Client: The target is the stress-response A/B barrel domain-containing protein from Serpula lacrymans var. lacrymans.

Target sequence: MTIHHIVLYKLLPEATEENLESIKNEVRLLGVKIPQIKEVKVGHSIFNPLGQGFDDGVIFVFDNEDDLNAYRVHEAHISYQQFSGPYLKDKLIFDIEVDD

Starting nanobody, numbered sequentially along the chain: QVQLQESGGGLVQAGGSLRLSCAASGTISSDDIMGWYRQAPGKERELVAGITSSGTAVYADSVKGRFTISRDNAKNTVYLQMNSLKPEDTAVYYCAVWENRGGSYSRNPSYWGQGTQVTVSS

Predicted structure:
Amino acid sequence: MTIHHIVLYKLLPEATEENLESIKNEVRLLGVKIPQIKEVKVGHSIFNPLGQGFDDGVIFVFDNEDDLNAYRVHEAHISYQQFSGPYLKDKLIFDIEVDD
Amino acid sequence: QVQLQESGGGLVQAGGSLRLSCAASGTISSDDIMGWYRQAPGKERELVAGITSSGTAVYADSVKGRFTISRDNAKNTVYLQMNSLKPEDTAVYYCAVWENRGGSYSRNPSYWGQGTQVTVSS
Repeated sequence: MTIHHIVLYKLLPEATEENLESIKNEVRLLGVKIPQIKEVKVGHSIFNPLGQGFDDGVIFVFDNEDDLNAYRVHEAHISYQQFSGPYLKDKLIFDIEVDD
Repeated sequence: QVQLQESGGGLVQAGGSLRLSCAASGTISSDDIMGWYRQAPGKERELVAGITSSGTAVYADSVKGRFTISRDNAKNTVYLQMNSLKPEDTAVYYCAVWENRGGSYSRNPSYWGQGTQVTVSS
């Protein structure tokens, strides 16, 4: 059983592709820095007519909810939020439990 | 298969500097993350630093401000400049690679080097 922490975001109009790639690099390194993160999935969005205007997203995988909760308060995660926040118009967070 | 070869370890006095190098043989993707772990006697192996191909880096709190990680993508080589060394930095230092598997990165590195000893005397 794992938890898939799904984060979709909308970028502000002034955010560039370079800004987006910097955000993705920070996310990749969260997986290195924060031991509670089991796996990070970072890719590129593809067109979806039902996408509701979200520009991109990332997935974090945790072994359990306690690890997810530890991640939420981790200093590296908080620093990442401060780094990325100026580029984001909106975020959707959706967590699912997967039997794997 | 990737093989990692560390170099640059040795004996140094406290306050001194060392530069570690790790060359990767085999196929390294530009999306792979490279980095360093260390293991002191009787302790768990711990992260020191990691770096993406674009140069974005993270550091363990214990080394921040003293160590600098860098990467030469053309040579598939990662470096660790270690300044202001302390006896607490004494450890075997391991090169590590987190493989990009279709956009996915596991928390545990995919490949490890053999390790190089760093000994900091007081």

Consultant: All structures and outcomes here are computed predictions, with nothing measured in a laboratory.

Client: The first trial changes the binder's CDR2 with T52L. What happens?

Consultant: The modelled interface improves, and Leu52 enters the parent sequence. Threonine rests against the target's helical residues Asn25 and Leu29; leucine keeps these contacts and also reaches Arg28. The larger nonpolar side chain probably covers the helix better, although the binder's Tyr105 loses its hydrogen bond to Arg28.

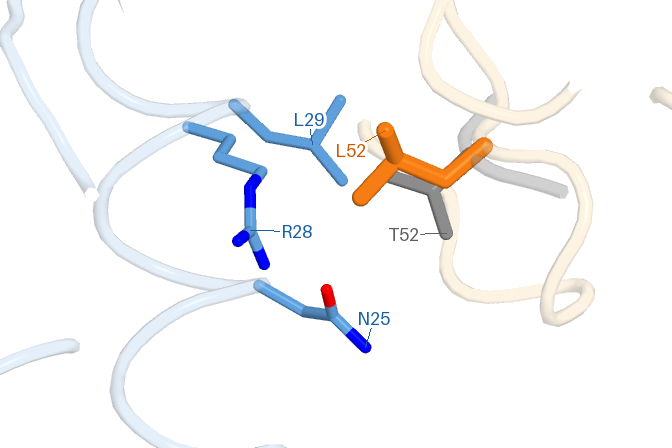
T52L beside target Asn25, Arg28 and Leu29, with the old side chain gray, the new one orange and target residues blue. Each close-up shows one of several predicted models, with close polar atoms joined by dashes; the text goes by what most predictions agree on, which may be fewer bonds.

Client: What about V58T, also in CDR2?

Consultant: The modelled interface deteriorates, so valine stays. Val58 lies against target Leu29 and Val32, whereas threonine retains only Leu29. The two side chains have similar shapes, which suggests that a hydroxyl is a poor substitute for a methyl beside this hydrophobic patch.

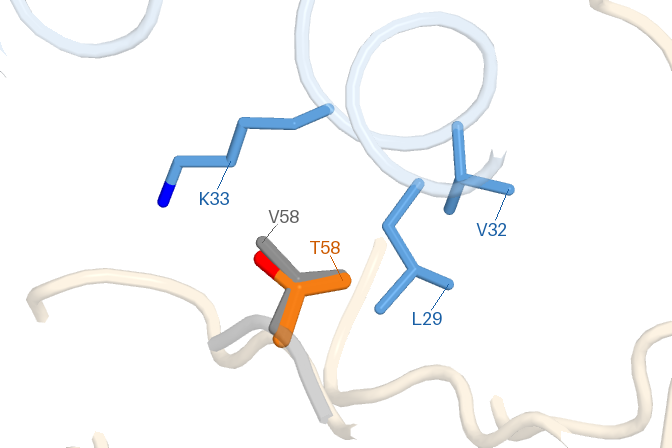
V58T with target Leu29, Val32 and Lys33.

Client: How does Y105K fare in CDR3?

Consultant: It makes the modelled interface deteriorate sharply and is dropped. Tyr105 packs against target Arg28 and Val40, and its backbone hydrogen-bonds to that of Val40. With lysine, the binder cannot be placed reliably. Losing the ring and bringing a positive charge near Arg28 may both contribute.

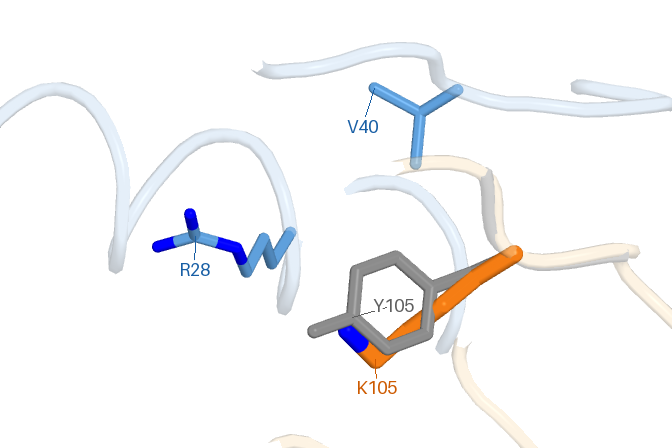
Y105K with target Arg28 and Val40.

Client: And reversing a CDR3 charge with R107E?

Consultant: The modelled interface deteriorates greatly, so arginine remains. Arg107 hydrogen-bonds to the backbone of target Pro35, lies along Ile37 and Lys38, and forms a salt bridge with Asp63. Glutamate keeps the packing and a backbone hydrogen bond with Lys38, and even gains a salt bridge to it, but loses the rest. The new charge pair apparently cannot replace arginine's wider network.

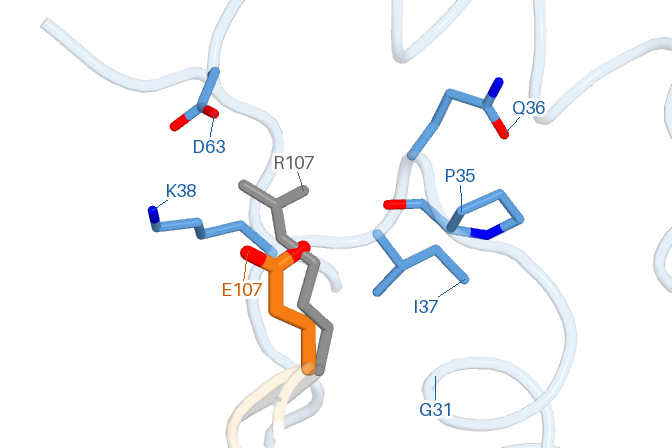
R107E among target Gly31, Pro35, Gln36, Ile37, Lys38 and Asp63.

Client: Suppose G103S and Y105N come together.

Consultant: The deterioration in the modelled interface is large, and neither is kept. The backbone bonds from binder positions 103 and 105 to target Val42 and Val40 disappear. Ser103 hydrogen-bonds to target Glu39 instead, and Asn105 only grazes Lys38 and Glu39. In CDR2, Leu52 loses target Arg28, while Ser54 and Thr56 lose their contacts with Asn25. CDR3 seems to slip off the target strand, though neither change can be blamed alone.

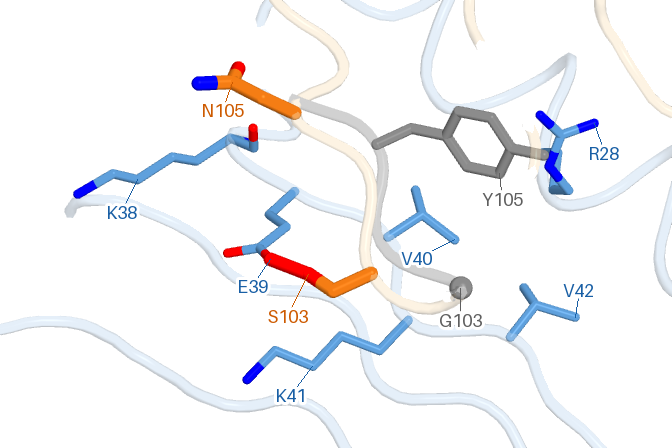
G103S and Y105N with target Arg28 and the stretch from Lys38 to Val42.

Client: What does Y105P do?

Consultant: The modelled interface deteriorates severely, and Tyr105 stays. No dependable binding arrangement emerges. Proline lacks both the aromatic ring and a backbone amide hydrogen, so it plausibly disrupts the packing against target Arg28 as well as the backbone pairing with Val40.

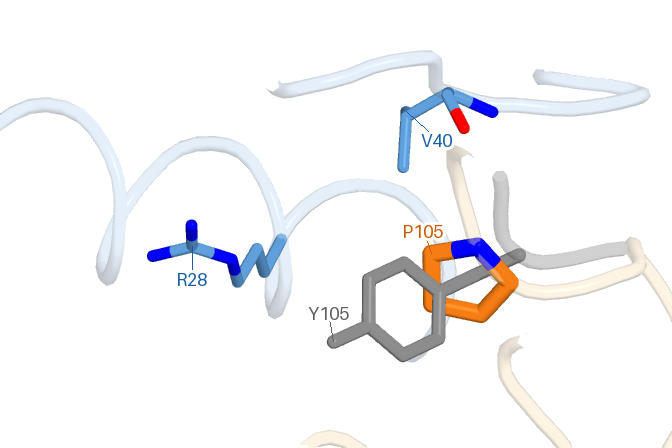
Y105P laid onto the parent's pose, with target Arg28 and Val40.

Client: How about R107M?

Consultant: There is a large deterioration in the modelled interface, and the change is discarded. The binder's position becomes uncertain. Methionine is long and flexible, but its side chain cannot reproduce the salt bridge to target Asp63 or the hydrogen bond to Pro35. Together with the glutamate result, this suggests that arginine's positive, hydrogen-donating tip matters.

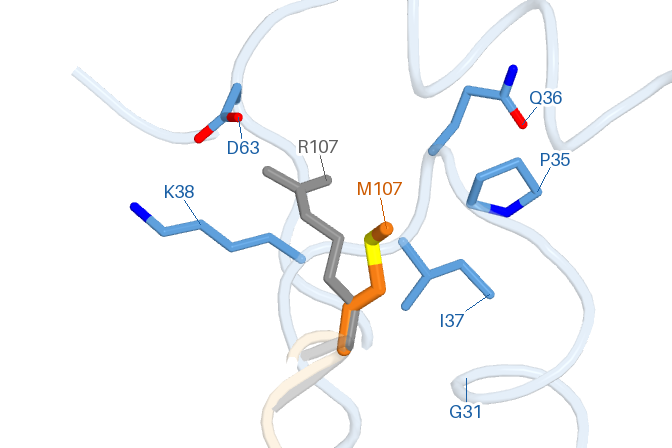
R107M among target Gly31, Pro35, Gln36, Ile37, Lys38 and Asp63.

Client: The next trial pairs I33T in CDR1 with S104Y in CDR3. What is the result?

Consultant: The modelled interface deteriorates greatly, leaving the parent sequence as it is. Ile33 sits against the target helix around Val32, and Ser104 hydrogen-bonds to target Glu39. The variant has no trustworthy placement, so lost hydrophobic packing and crowding by tyrosine remain possibilities that this trial cannot separate.

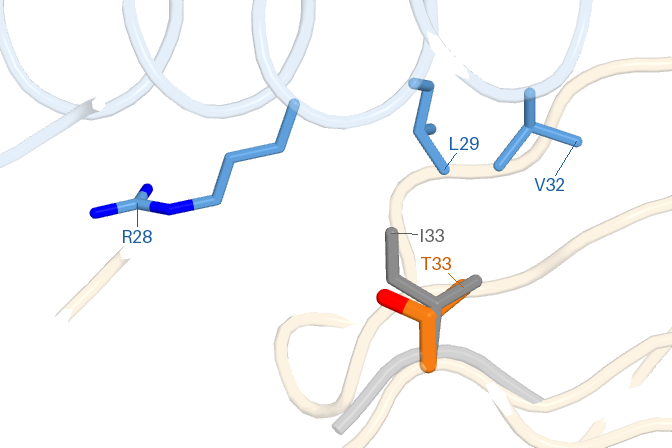
I33T laid onto the parent's pose, with target Arg28, Leu29 and Val32.

Client: And Y105W?

Consultant: The modelled interface is essentially unchanged, and tyrosine stays in the parent sequence. Tryptophan preserves the packing against target Arg28 and Val40 and the backbone bond to Val40. It also reaches Val42, without evident benefit. Set beside lysine and proline, it suggests that this position needs a broad aromatic face.

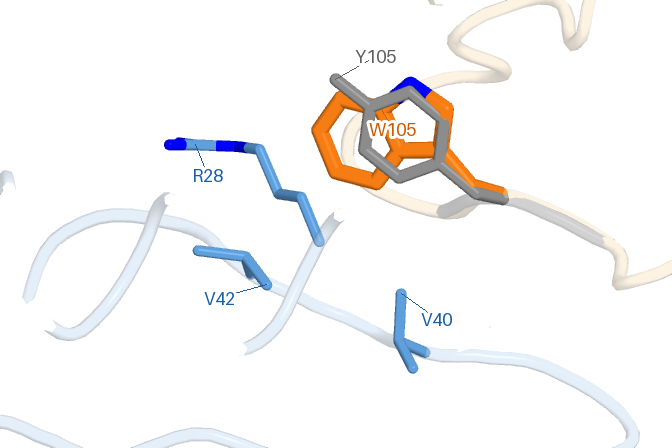
Y105W with target Arg28, Val40 and Val42.

Client: What comes of G50K in CDR2 with S106D in CDR3?

Consultant: Together they make the modelled interface deteriorate sharply, and both are dropped. Gly50 only brushes target Leu29, as Ser106 does Lys38 and Glu39, yet the variant cannot be positioned with confidence. Lysine may not fit where glycine sits, but its effect cannot be separated from the aspartate's.

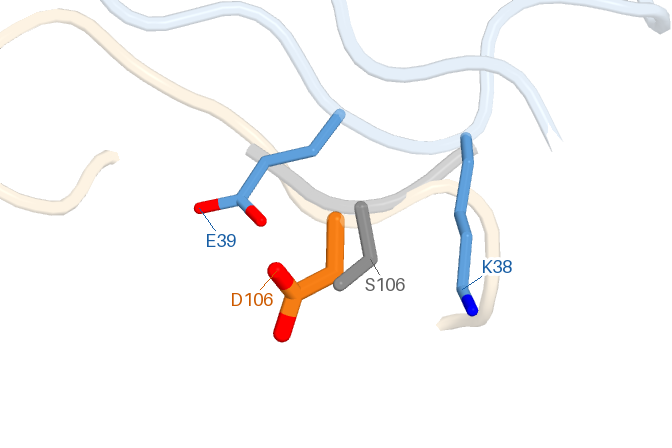
S106D with target Lys38 and Glu39.

Client: What about S53G in CDR2?

Consultant: This improves the modelled interface, and Gly53 is carried forward. Neither serine nor glycine makes a lasting contact with the target, but the binder's Tyr105 regains its hydrogen bond to target Arg28. Glycine's backbone freedom may let the loops settle differently; contacts at position 53 itself do not explain the gain.

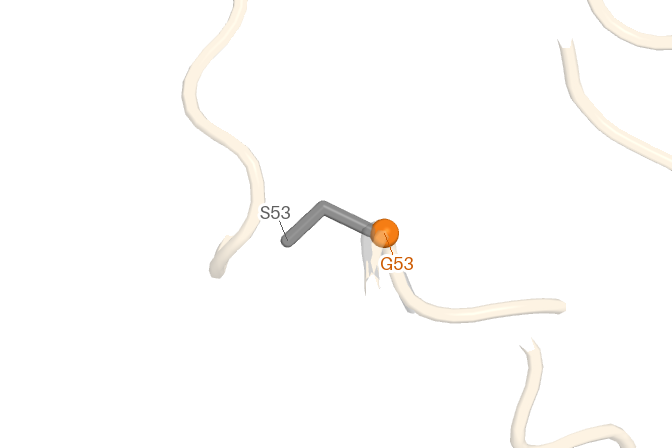
S53G, with no target residue near enough to be drawn.

Client: How does V58T behave in this new parent sequence?

Consultant: Again the modelled interface deteriorates, and Val58 is retained. This time both side chains lie against target Leu29, so no lost contact accounts for the difference. The repeated result supports a preference for a nonpolar side chain next to that leucine.

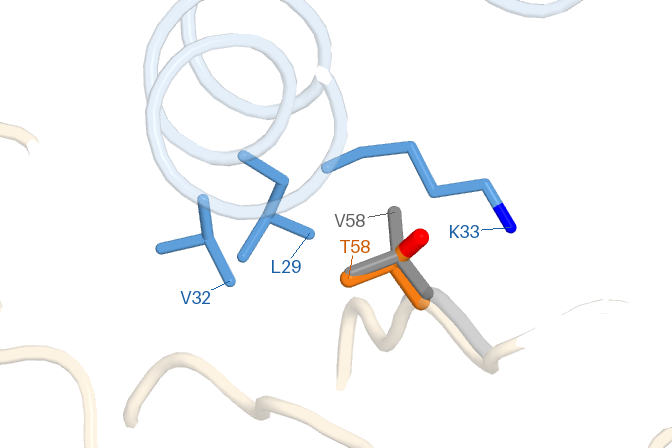
V58T in the Gly53 background, with target Leu29, Val32 and Lys33.

Client: And L52G combined with G103R?

Consultant: The modelled interface deteriorates severely, so neither is adopted. No reliable complex is predicted. Glycine removes the side chain that covers target Asn25, Arg28 and Leu29, while arginine adds bulk and charge where the binder's backbone pairs with target Val42. Either could be responsible.

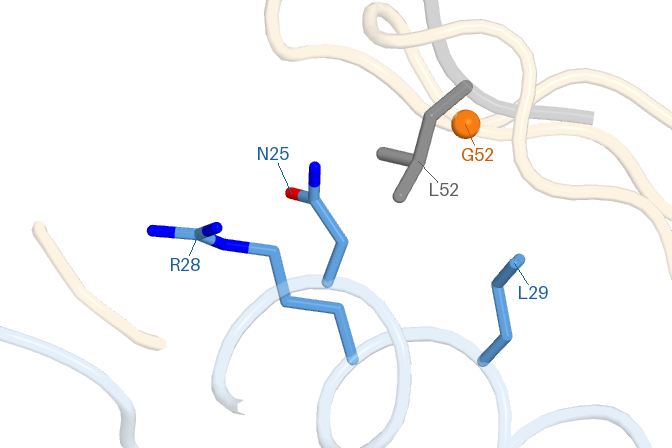
L52G laid onto the parent's pose, with target Asn25, Arg28 and Leu29.

Client: What does I33A do by itself?

Consultant: It brings a large deterioration in the modelled interface, and isoleucine stays. Ile33 nestles against target Leu29 and Val32; with alanine, the binder has no well-defined placement. As the only change here, it points to hydrophobic bulk at position 33 as an important support, which a lone methyl is probably too short to supply.

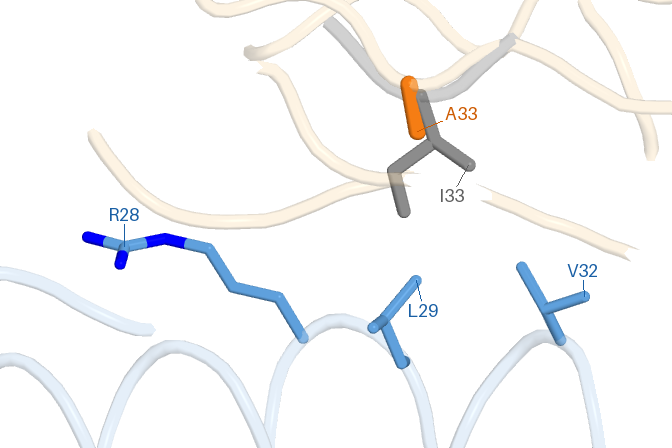
I33A laid onto the parent's pose, with target Arg28, Leu29 and Val32.

Client: What happens with S29I in CDR1 plus L52T?

Consultant: The modelled interface deteriorates greatly, and the pair is rejected. The binder's Ser29 has no persistent target contact, whereas Leu52 covers target Asn25, Arg28 and Leu29. The variant's binding geometry is unresolved. Undoing the earlier leucine gain probably costs something, but the contacts do not explain so large a fall.

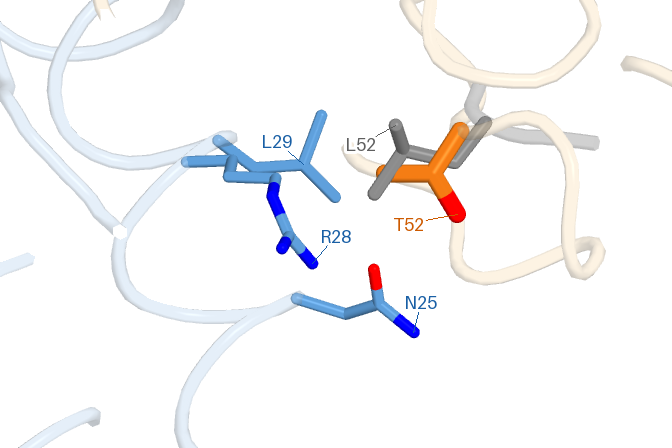
L52T with target Asn25, Arg28 and Leu29.

Client: How about D31L in CDR1 together with S106N?

Consultant: The modelled interface improves, and both join the parent sequence. Asp31 has no steady partner, but Leu31 packs against target Arg28, whose side chain offers a nonpolar stem as well as a charged tip. Asn106, like serine, only skims target Lys38 and Glu39. The new packing is a plausible explanation, though neither change is tested alone.

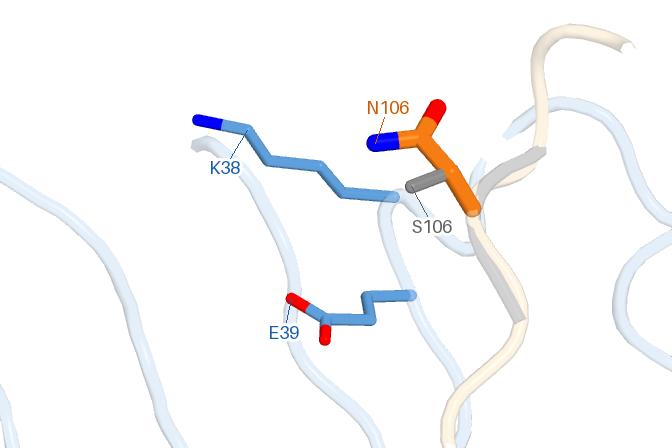
S106N with target Lys38 and Glu39.

Client: What follows from L52T with T56S, both in CDR2?

Consultant: With these the modelled interface deteriorates, so Leu52 and Thr56 remain. Thr52 keeps target Asn25 and Leu29 but misses Arg28. Thr56 also packs against Asn25 and Leu29, whereas serine merely brushes them and Glu26. The binder's Leu31 loses Arg28, and its Ile33 trades Leu29 for Arg28. The smaller pair seems to cover the helix less well.

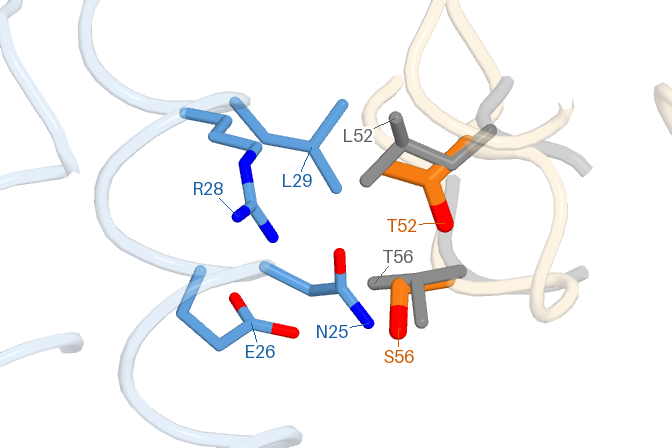
L52T and T56S with target Asn25, Glu26, Arg28 and Leu29.

Client: What does G50D do in CDR2?

Consultant: The modelled interface deteriorates greatly, and glycine stays. Gly50 lies just within reach of target Leu29, and with aspartate no convincing placement is found. A charged side chain may be crowded or poorly hydrated beside this hydrophobic patch, which would also fit the trial containing G50K.

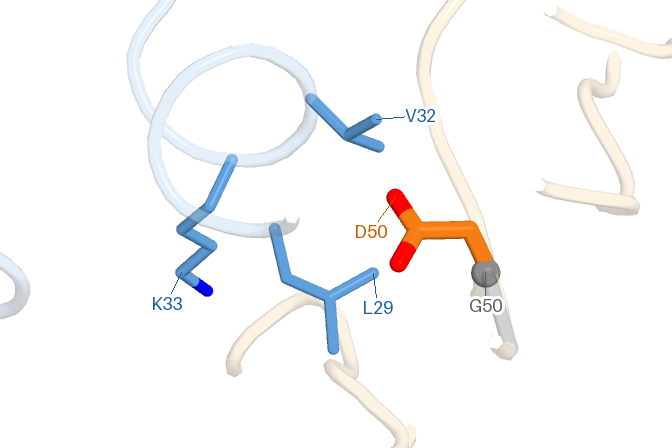
G50D laid onto the parent's pose, with target Leu29, Val32 and Lys33.

Client: And L52T with N106L?

Consultant: The pair makes the modelled interface deteriorate sharply, and neither change is kept. Leu106 packs against target Glu39, which asparagine only grazes, but binder positions 52 and 31 lose target Arg28, even as Ile33 picks it up. The fall is larger than with L52T and T56S, hinting that leucine is ill suited beside the target's charged Lys38 and Glu39, although N106L is never isolated.

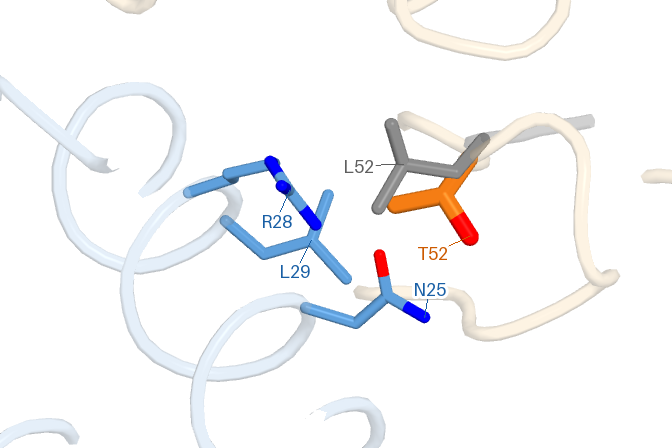
L52T beside target Asn25, Arg28 and Leu29.

Client: Which design is best overall?

Consultant: The one carrying D31L, T52L, S53G and S106N. Its modelled interface is confidently predicted and greatly improved over the start.

Final sequence: QVQLQESGGGLVQAGGSLRLSCAASGTISSLDIMGWYRQAPGKERELVAGILGSGTAVYADSVKGRFTISRDNAKNTVYLQMNSLKPEDTAVYYCAVWENRGGSYNRNPSYWGQGTQVTVSS

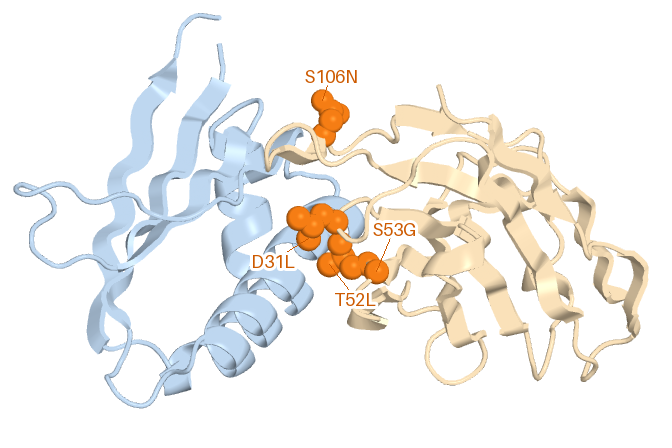
The final complex, with the target pale blue, the binder pale orange and side chains that differ from the start as orange spheres.

Client: What does this target want from a binder?

Consultant: The predictions favor nonpolar cover over the target helix at Arg28, Leu29 and Val32. That means bulky hydrophobic side chains at binder positions 33 and 52, valine over threonine at 58, and possibly leucine at 31. Nearby, they favor glycine at 50 and 53.

Along the target strand from Lys38 to Lys41 and the adjoining Val42, they favor CDR3 backbone pairing through Gly103, an aromatic residue at 105, and Arg107, which also reaches target Pro35 and Asp63. They argue against shrinking 33 or 52, placing a charge at 50, removing the ring at 105, or giving up arginine's charged tip at 107.